This site on RsmD, an Actinomycetota methyltransferase that modifies guanine 966 of 16S rRNA, poses a problem of mixed chemistry. Nonpolar, acidic and basic side chains lie close together across a helix, strands and loops, and a binder must repay the cost of stripping water from whichever polar groups it covers.

Target sequence: MRVVAGELRGRKIEAPEGKTTRPTTDKAREATFNALGSLGVVVDAHVVDAFAGSGALGIEALSRGAAHCTFIERNREALVVLQRNIDTLGLKDRATVVRGDALSQLVSVRKADIVLADPPYEFAQWDELLASTTADFVVAESDRDMTEELAGDGAAQKPAITGWEVTRVKRYGRAYVSFLQRLA

The starting binder, 64 residues with two helices: QEEREARLEELERVFRRMLERFKKRFKEIGNGDPDERYAFRKKYRRRFRRYRRLIRRARREARQ

Structure prediction before any mutation:
């Protein structure tokens, strides 16, 4: 896969073995950063790539003018590839790589402005993720519209998630990319 | 055009929320660490200046 825009446009990003870049994923990444760019929130931001994988989301943010990106990844093989991508692209001075679980590590990133969250399909702990960050913006990729996730199901076991608004939702195949802003 | 007005409203809503969050966070810092206080103000001053320029441009476009 390749960096879509910014100072690293066209540069190659390696993926972990057995993973391939799909056209829908590239379109989702482009749409994510076009939307964030139109809101003017990426330049000089501290971005967290909470489920980093190859680092494509965080690297794109850095290419588009983010000041710093913290990449969180727990998988050892993915961390090797992620670190290689950061080194090859000359991003060491603007990147922090953290090995660990996203929810556990996110609480330690106190200066985050934007969280990019593209978790595994089975991830469901959105309330905990949103409670764990100081960021005012979260971009969530999920198999459902985050408006539904924030609303809950009306039962005490899954109460509504408050303090956030879904400002934009884009659909790409079966995936939804939801843009969340923290309420005052 | 309606698209230009919707974009302006979105930018203004985002900016208002950023200002409210800044005020809350700055109050929480209070008279604590002077270096933290200074860095926080500097970061947001640059961000707000950039946002004001975006909003001014969007206002001009919405009137054309």
């Amino acid at each position: 896969m390749r960096v879509v825009a910014g100072e690293l446009r066209g540069r190659k990003i390696e993926a972990p073995e057995g993973k391939t870049t799909r056209p829908t994923t590239d379109k989702a990444r482009e749409a994510t950063f076009n939307a964030l760019g139109s809101l003017g929130v990426v330049v000089d931001a501290h971005v967290v790539d909470a489920f980093a994988g190859s680092g494509a989301l965080g690297i794109e943010a850095l290419s588009r003018g983010a000041a710093h990106c913290t990449f969180i990844e727990r998988n050892r093989e993915a961390l090797v590839v992620l670190q290689r991508n950061i080194d090859t692209l000359g991003l060491k001075d603007r990147a922090t790589v953290v090995r660990g679980d996203a929810l556990s590590q996110l609480v330690s990133v106190r200066k985050a402005d934007i969280v990019l969250a593209d978790p595994p399909y089975e991830f469901a702990q959105w309330d905990e993720l949103l409670a764990s960050t100081t960021a005012d913006f979260v971009v969530a990729e999920s198999d459902r519209d985050m408006t539904e996730e924030l609303a809950g199901d009306g039962a005490a076991q899954k109460p509504a998630i408050t303090g956030w608004e879904v400002t934009r939702v884009k659909r790409y195949g079966r995936a939804y990319v939801s843009f969340l802003q923290r309420l005052a | 055009q309606e698209e230009r007005e919707a974009r302006l409203e979105e930018l203004e809503r985002v900016f208002r929320r950023m200002l409210e969050r800044f005020k809350k966070r700055f109050k929480e810092i209070g008279n604590g660490d002077p270096d933290e206080r200074y860095a926080f103000r500097k970061k947001y001053r640059r961000r707000f200046r950039r946002y004001r320029r975006l909003i001014r441009r969007a206002r001009r476009e919405a009137r054309q």

All structures and effects of mutations here come from computational prediction, not measurement. Residues belong to the binder unless labelled as the target's. The starting design, which the model cannot place on the target with confidence, is the first lead.

## Variant 1: R7Y+R17L+R46P+R47L

Four arginines are replaced, two in each helix, none with known contacts. Basically, R7Y+R17L+R46P+R47L pushes predicted binding downward. The placement stays uncertain. Proline may disturb helix 2, but no one mutation can be blamed.

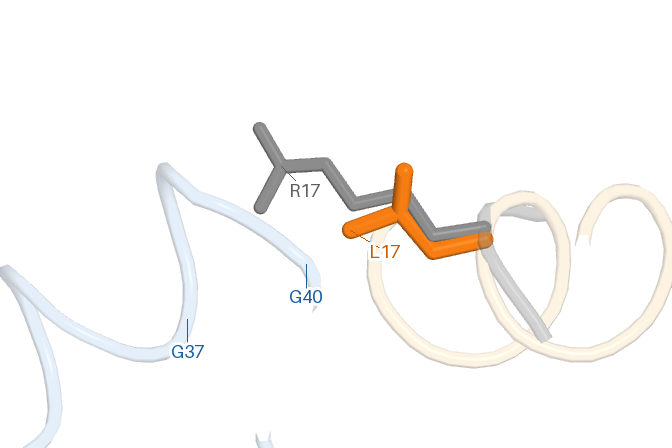
R17L near target G37 and G40, with the old binder overlaid on the new pose, the old side chain gray, the new one orange and target residues blue. Only one of the repeated predictions is pictured each time, with dashes for its possible hydrogen bonds; the text counts only contacts that most of the models share.

## Variant 2: R53A

R53, in helix 2, has no established partner. The predicted outcome of R53A is a less stable complex. With neither design reliably docked, contacts cannot explain why.

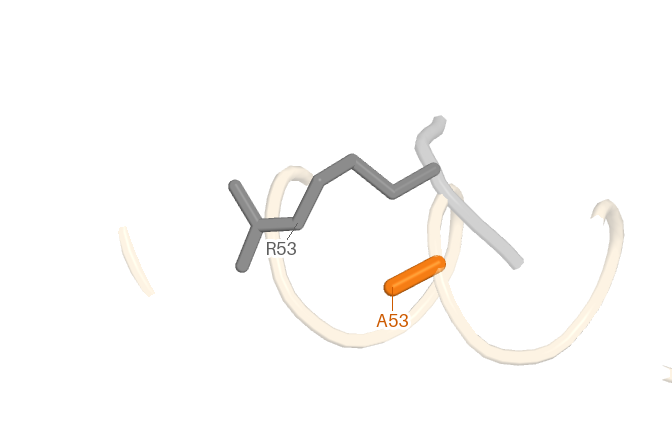
R53A, with no target residue near enough to draw.

## Variant 3: F48I

This mutation exchanges an aromatic ring in helix 2, its contacts unknown, for a smaller branched side chain. Relative to the current lead, F48I is predicted to bind worse. Again there is no trustworthy pose to interpret.

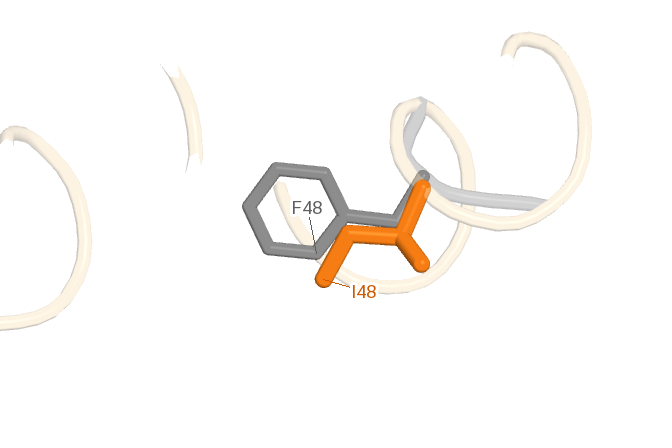
F48I, with no target residue within drawing range.

## Variant 4: R21T

R21 sits in helix 1, also without a defined partner. Should the binder carry R21T, its affinity is expected to fall. The pose remains unresolved, though threonine gives up charge and reach and is less suited to a helix.

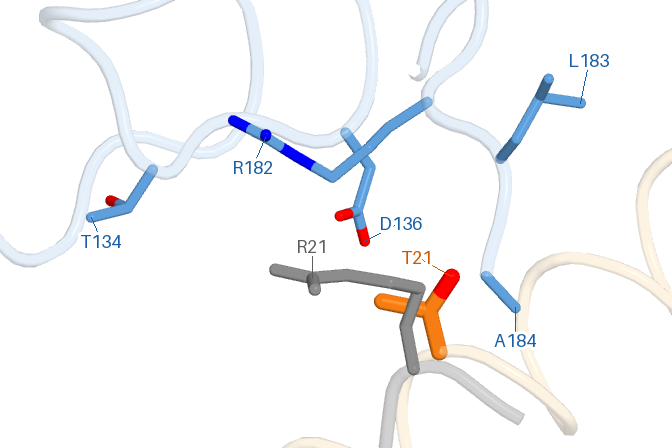
R21T beside target T134, D136 and R182.

## Variant 5: V14I+R17L+K27E+Y51Q

Three mutations fall in helix 1 and one in helix 2, all at positions without assigned contacts. This variant, set against the current lead, is a stronger predicted binder, and all four mutations carry forward.

A confident pose now appears. I14 rests against target L39, L17 lies on target Q181, and Q51 hydrogen-bonds to the backbone of target L39. E27 makes no lasting contact. The nonpolar pair on one face of helix 1 plausibly helps seat the binder, but the credit cannot be divided.

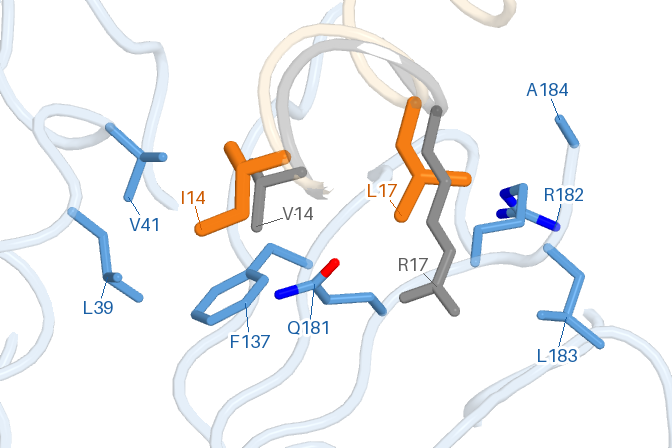
R17L and V14I among target L39, V41, F137 and Q181.

## Variant 6: L17F+R47P

L17 touches target Q181. R47, in helix 2, forms a salt bridge with target D113, hydrogen-bonds to the backbone of target V41 and packs against target D44 and A45. Basically, L17F+R47P pushes modelled binding sharply downward. The confident pose is lost. Proline removes the arginine's polar groups and strains a helix, while phenylalanine may crowd position 17; either could be responsible.

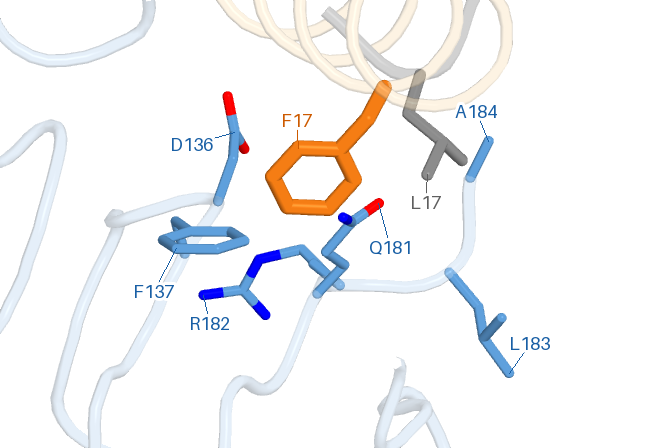
L17F, overlaid on the earlier pose, near target D136, F137 and Q181.

## Variant 7: L17A+E36D+R50M+L54F

Besides L17 on target Q181, this variant alters three helix 2 residues: R50 leans on target V43, L54 grazes target S38, L39 and G40, and E36 has no stable partner. The computed outcome is a greatly destabilized complex, with no reliable placement. Alanine may leave a gap, or phenylalanine may be too bulky, but the causes cannot be separated.

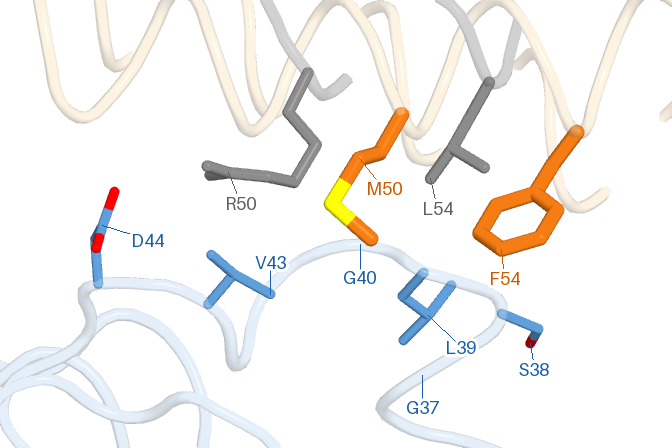
L54F and R50M beside target S38, L39, G40 and V43.

## Variant 8: L17Y+R21H+R25V+R47I

L17 meets target Q181, and the three arginines all pair with aspartates: R21 with target D136, and R25 and R47 with target D113. R21 also lies against the like-charged target R182. Relative to the current lead, this variant is predicted to bind far worse. It no longer docks convincingly. Losing three salt bridges is a likely cause, although tyrosine may contribute.

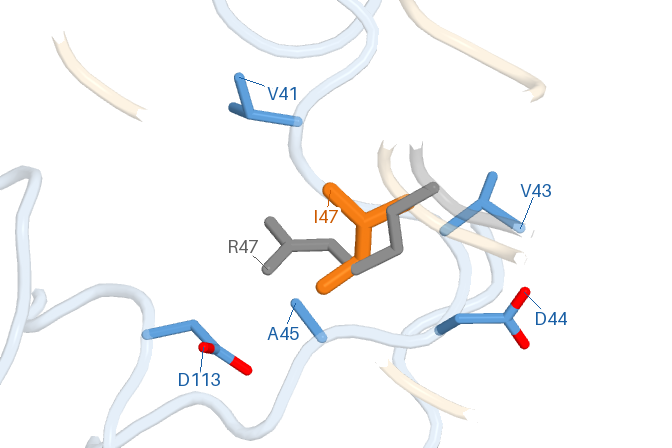
R47I, overlaid on the earlier pose, among target V41, D44, A45 and D113.

## Variant 9: L17E

Here only the leucine on target Q181 changes. Should the binder carry L17E, its predicted affinity drops steeply. No dependable pose survives. The position likely needs nonpolar packing, and a carboxylate is costly to withdraw from water.

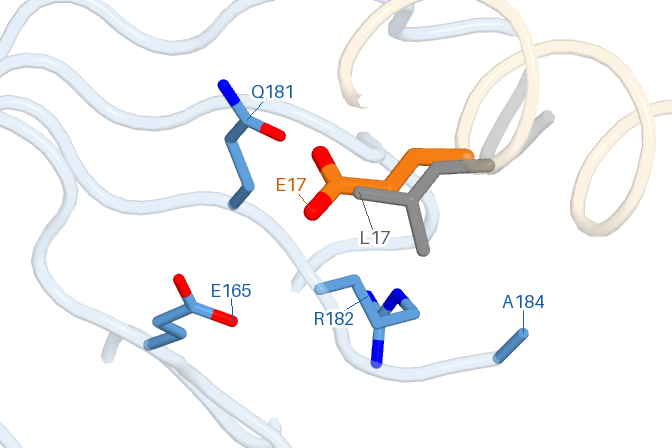
L17E, overlaid on the earlier pose, near target E165, Q181 and R182.

## Variant 10: R47Y

This mutation replaces the arginine linking target D113 to the backbone of target V41. The R47Y variant, set against the current lead, is a much weaker predicted binder. Its placement is uncertain. Tyrosine offers bulk and a hydroxyl, but apparently cannot stand in for a positive group that donates several hydrogen bonds.

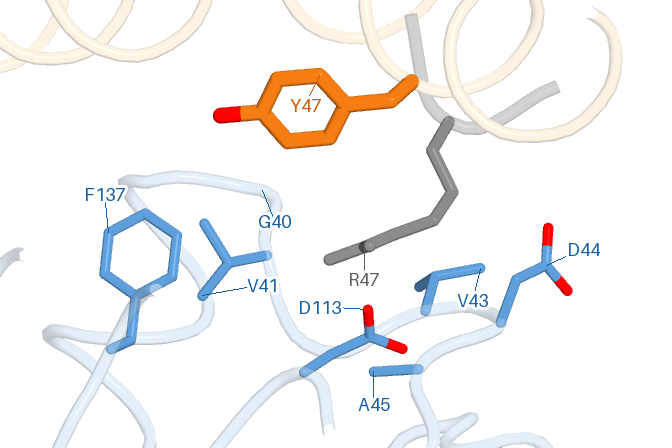
R47Y among target V41, D44, A45 and D113.

## Variant 11: K43R

K43, a turn from R47 in helix 2, forms a salt bridge with target D113. Basically, K43R pushes predicted binding strongly upward, and this variant becomes the current lead.

R43 keeps the bridge, adds hydrogen bonds to target H46 and the backbone of target D44, and packs against both residues. Elsewhere, E36 gains contact with target K111 and R46 with target D44, while E20 leaves target A184. Since the charge is unchanged, the gain probably comes from arginine's longer reach and its flat guanidinium group, which can serve several partners at once.

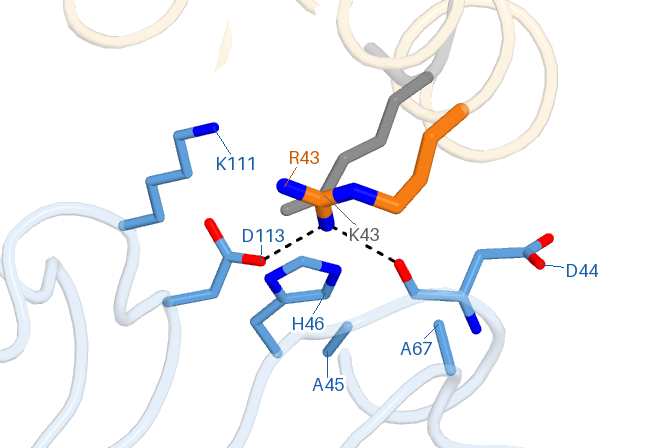
K43R beside target D44, H46 and D113.

## Variant 12: F48I+E61K

Neither helix 2 residue touches the target consistently. The modelled outcome of F48I+E61K is a more stable complex, so both mutations carry forward.

The new side chains also lack steady contacts, but the interface shifts. I14 reaches target V41, E20 returns to target A184, and R25 hydrogen-bonds to the backbone of target K111. E36 loses target K111, and R43 loses its hydrogen bond to target H46. The benefit seems indirect, perhaps through helix packing or overall charge. F48I alone fared worse in the starting design, but that different background does not settle which mutation helps here.

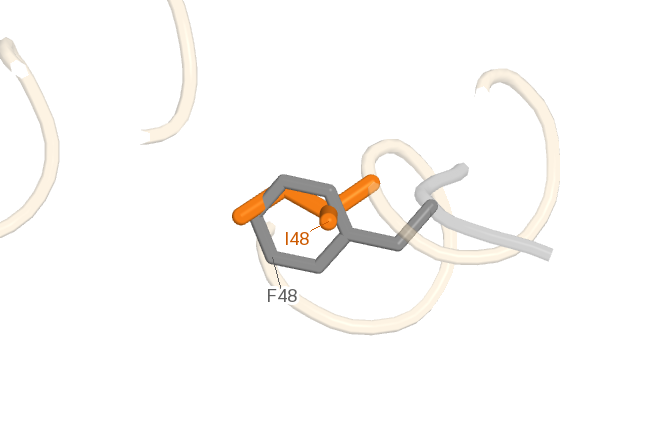
F48I, with no target residue close enough to show.

## Variant 13: D35K

D35, in helix 2, has no persistent partner on the target. Relative to the current lead, D35K is expected to bind about the same, and it is not kept. Lysine finds no partner either, which may be why the charge reversal matters so little.

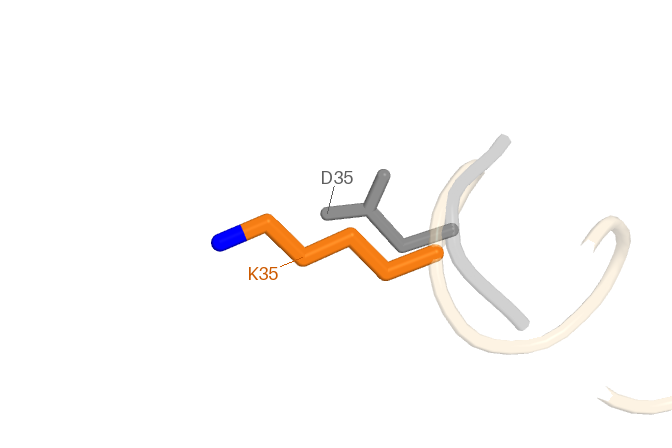
D35K, with no target residue in drawing range.

## Variant 14: E10F+E20K+R25K+R47L

In helix 1, E10 touches target L39 and pairs with target R168, and E20 rests on target A184. R25 bridges target D113 and D136 and hydrogen-bonds to the backbone of target K111, A112 and T134. R47 retains its contacts around target D113. With these four mutations, affinity is expected to fall heavily. The pose becomes unreliable. Losing R47 may suffice, so the separate cost of the others is unknown, though lysine would struggle to reproduce the R25 network.

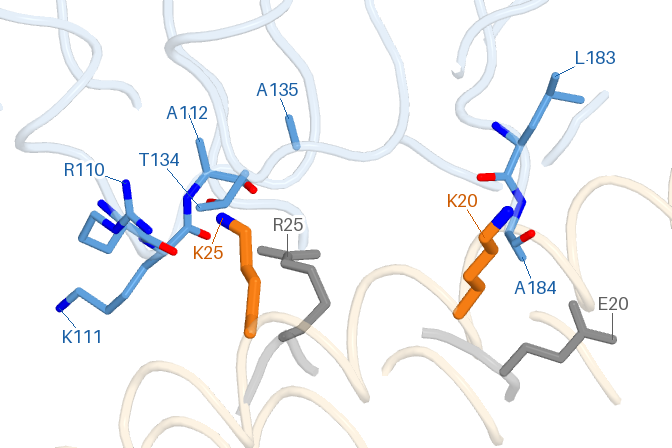
R25K and E20K, overlaid on the earlier pose, near target K111, A112, T134 and A184.

## Variant 15: R47I

R47 still engages target V41, D44, A45 and D113, and now changes alone. The R47I variant, set against the current lead, is a far weaker predicted binder. It has no credible pose, even with R43 present. Isoleucine can form neither the salt bridge nor the side-chain hydrogen bond, which suggests, as tyrosine did, that packing alone is insufficient here.

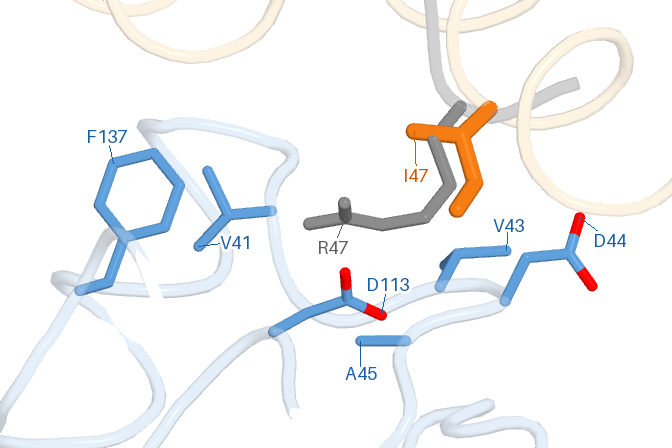
R47I, overlaid on the earlier pose, beside target V41, D44, A45 and D113.

## Variant 16: R49A+R59E

Neither of these helix 2 arginines makes a sustained contact with the target. Basically, R49A+R59E leaves predicted binding about where it was, and the current lead stays. The replacements also stay out of the interface, suggesting that arginine matters mainly where it has a partner.

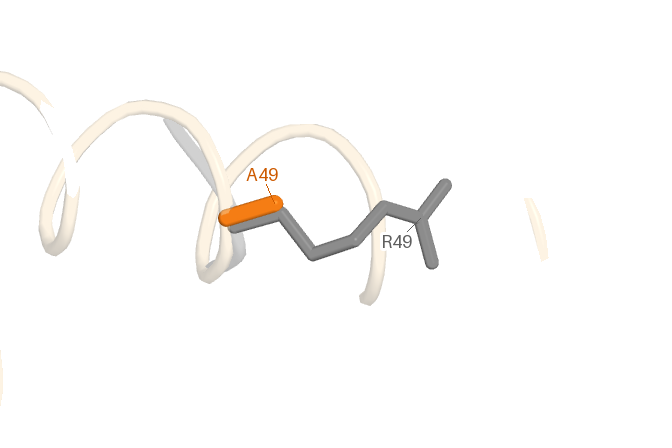
R49A, with no target residue near enough to display.

## What the predictions favor

The best design is variant 12, carrying V14I+R17L+K27E+K43R+F48I+Y51Q+E61K. It has a confident interface and is predicted to bind far better than the start.

Final sequence: QEEREARLEELERIFRLMLERFKKRFEEIGNGDPDERYAFRKRYRRRIRRQRRLIRRARRKARQ

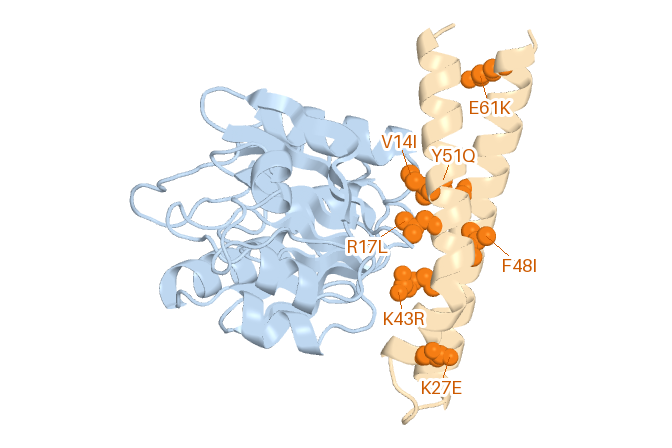
The final complex, with the target pale blue, the binder pale orange and side chains that differ from the start as orange spheres.

The predictions favor arginines around the target's acidic loop residues. R25, R43 and R47 converge on target D113, and each also hydrogen-bonds to target backbone. R21 and R25 pair with target D136, and R46 with target D44. Single mutations give the clearest support for arginine at 43 and 47; the case for the others rests largely on their contacts.

The model also favors a nonpolar stripe along helix 1. L11 and I14 cover target L39, I14 extends to target V41 and F137, and L17 lies against target D136, F137, Q181 and A184. Beside this stripe, R7 hydrogen-bonds to the backbone of target S38, and E10 pairs with target R168.

The changes to avoid, on these predictions, are replacing R47, returning position 43 to lysine and placing an acid at 17. Smaller and aromatic residues at 17 also fare badly, though only in combinations. Positions 35, 49 and 59 appear to tolerate changes in charge, while the favored design keeps leucine at 17 and its arginines around target D113.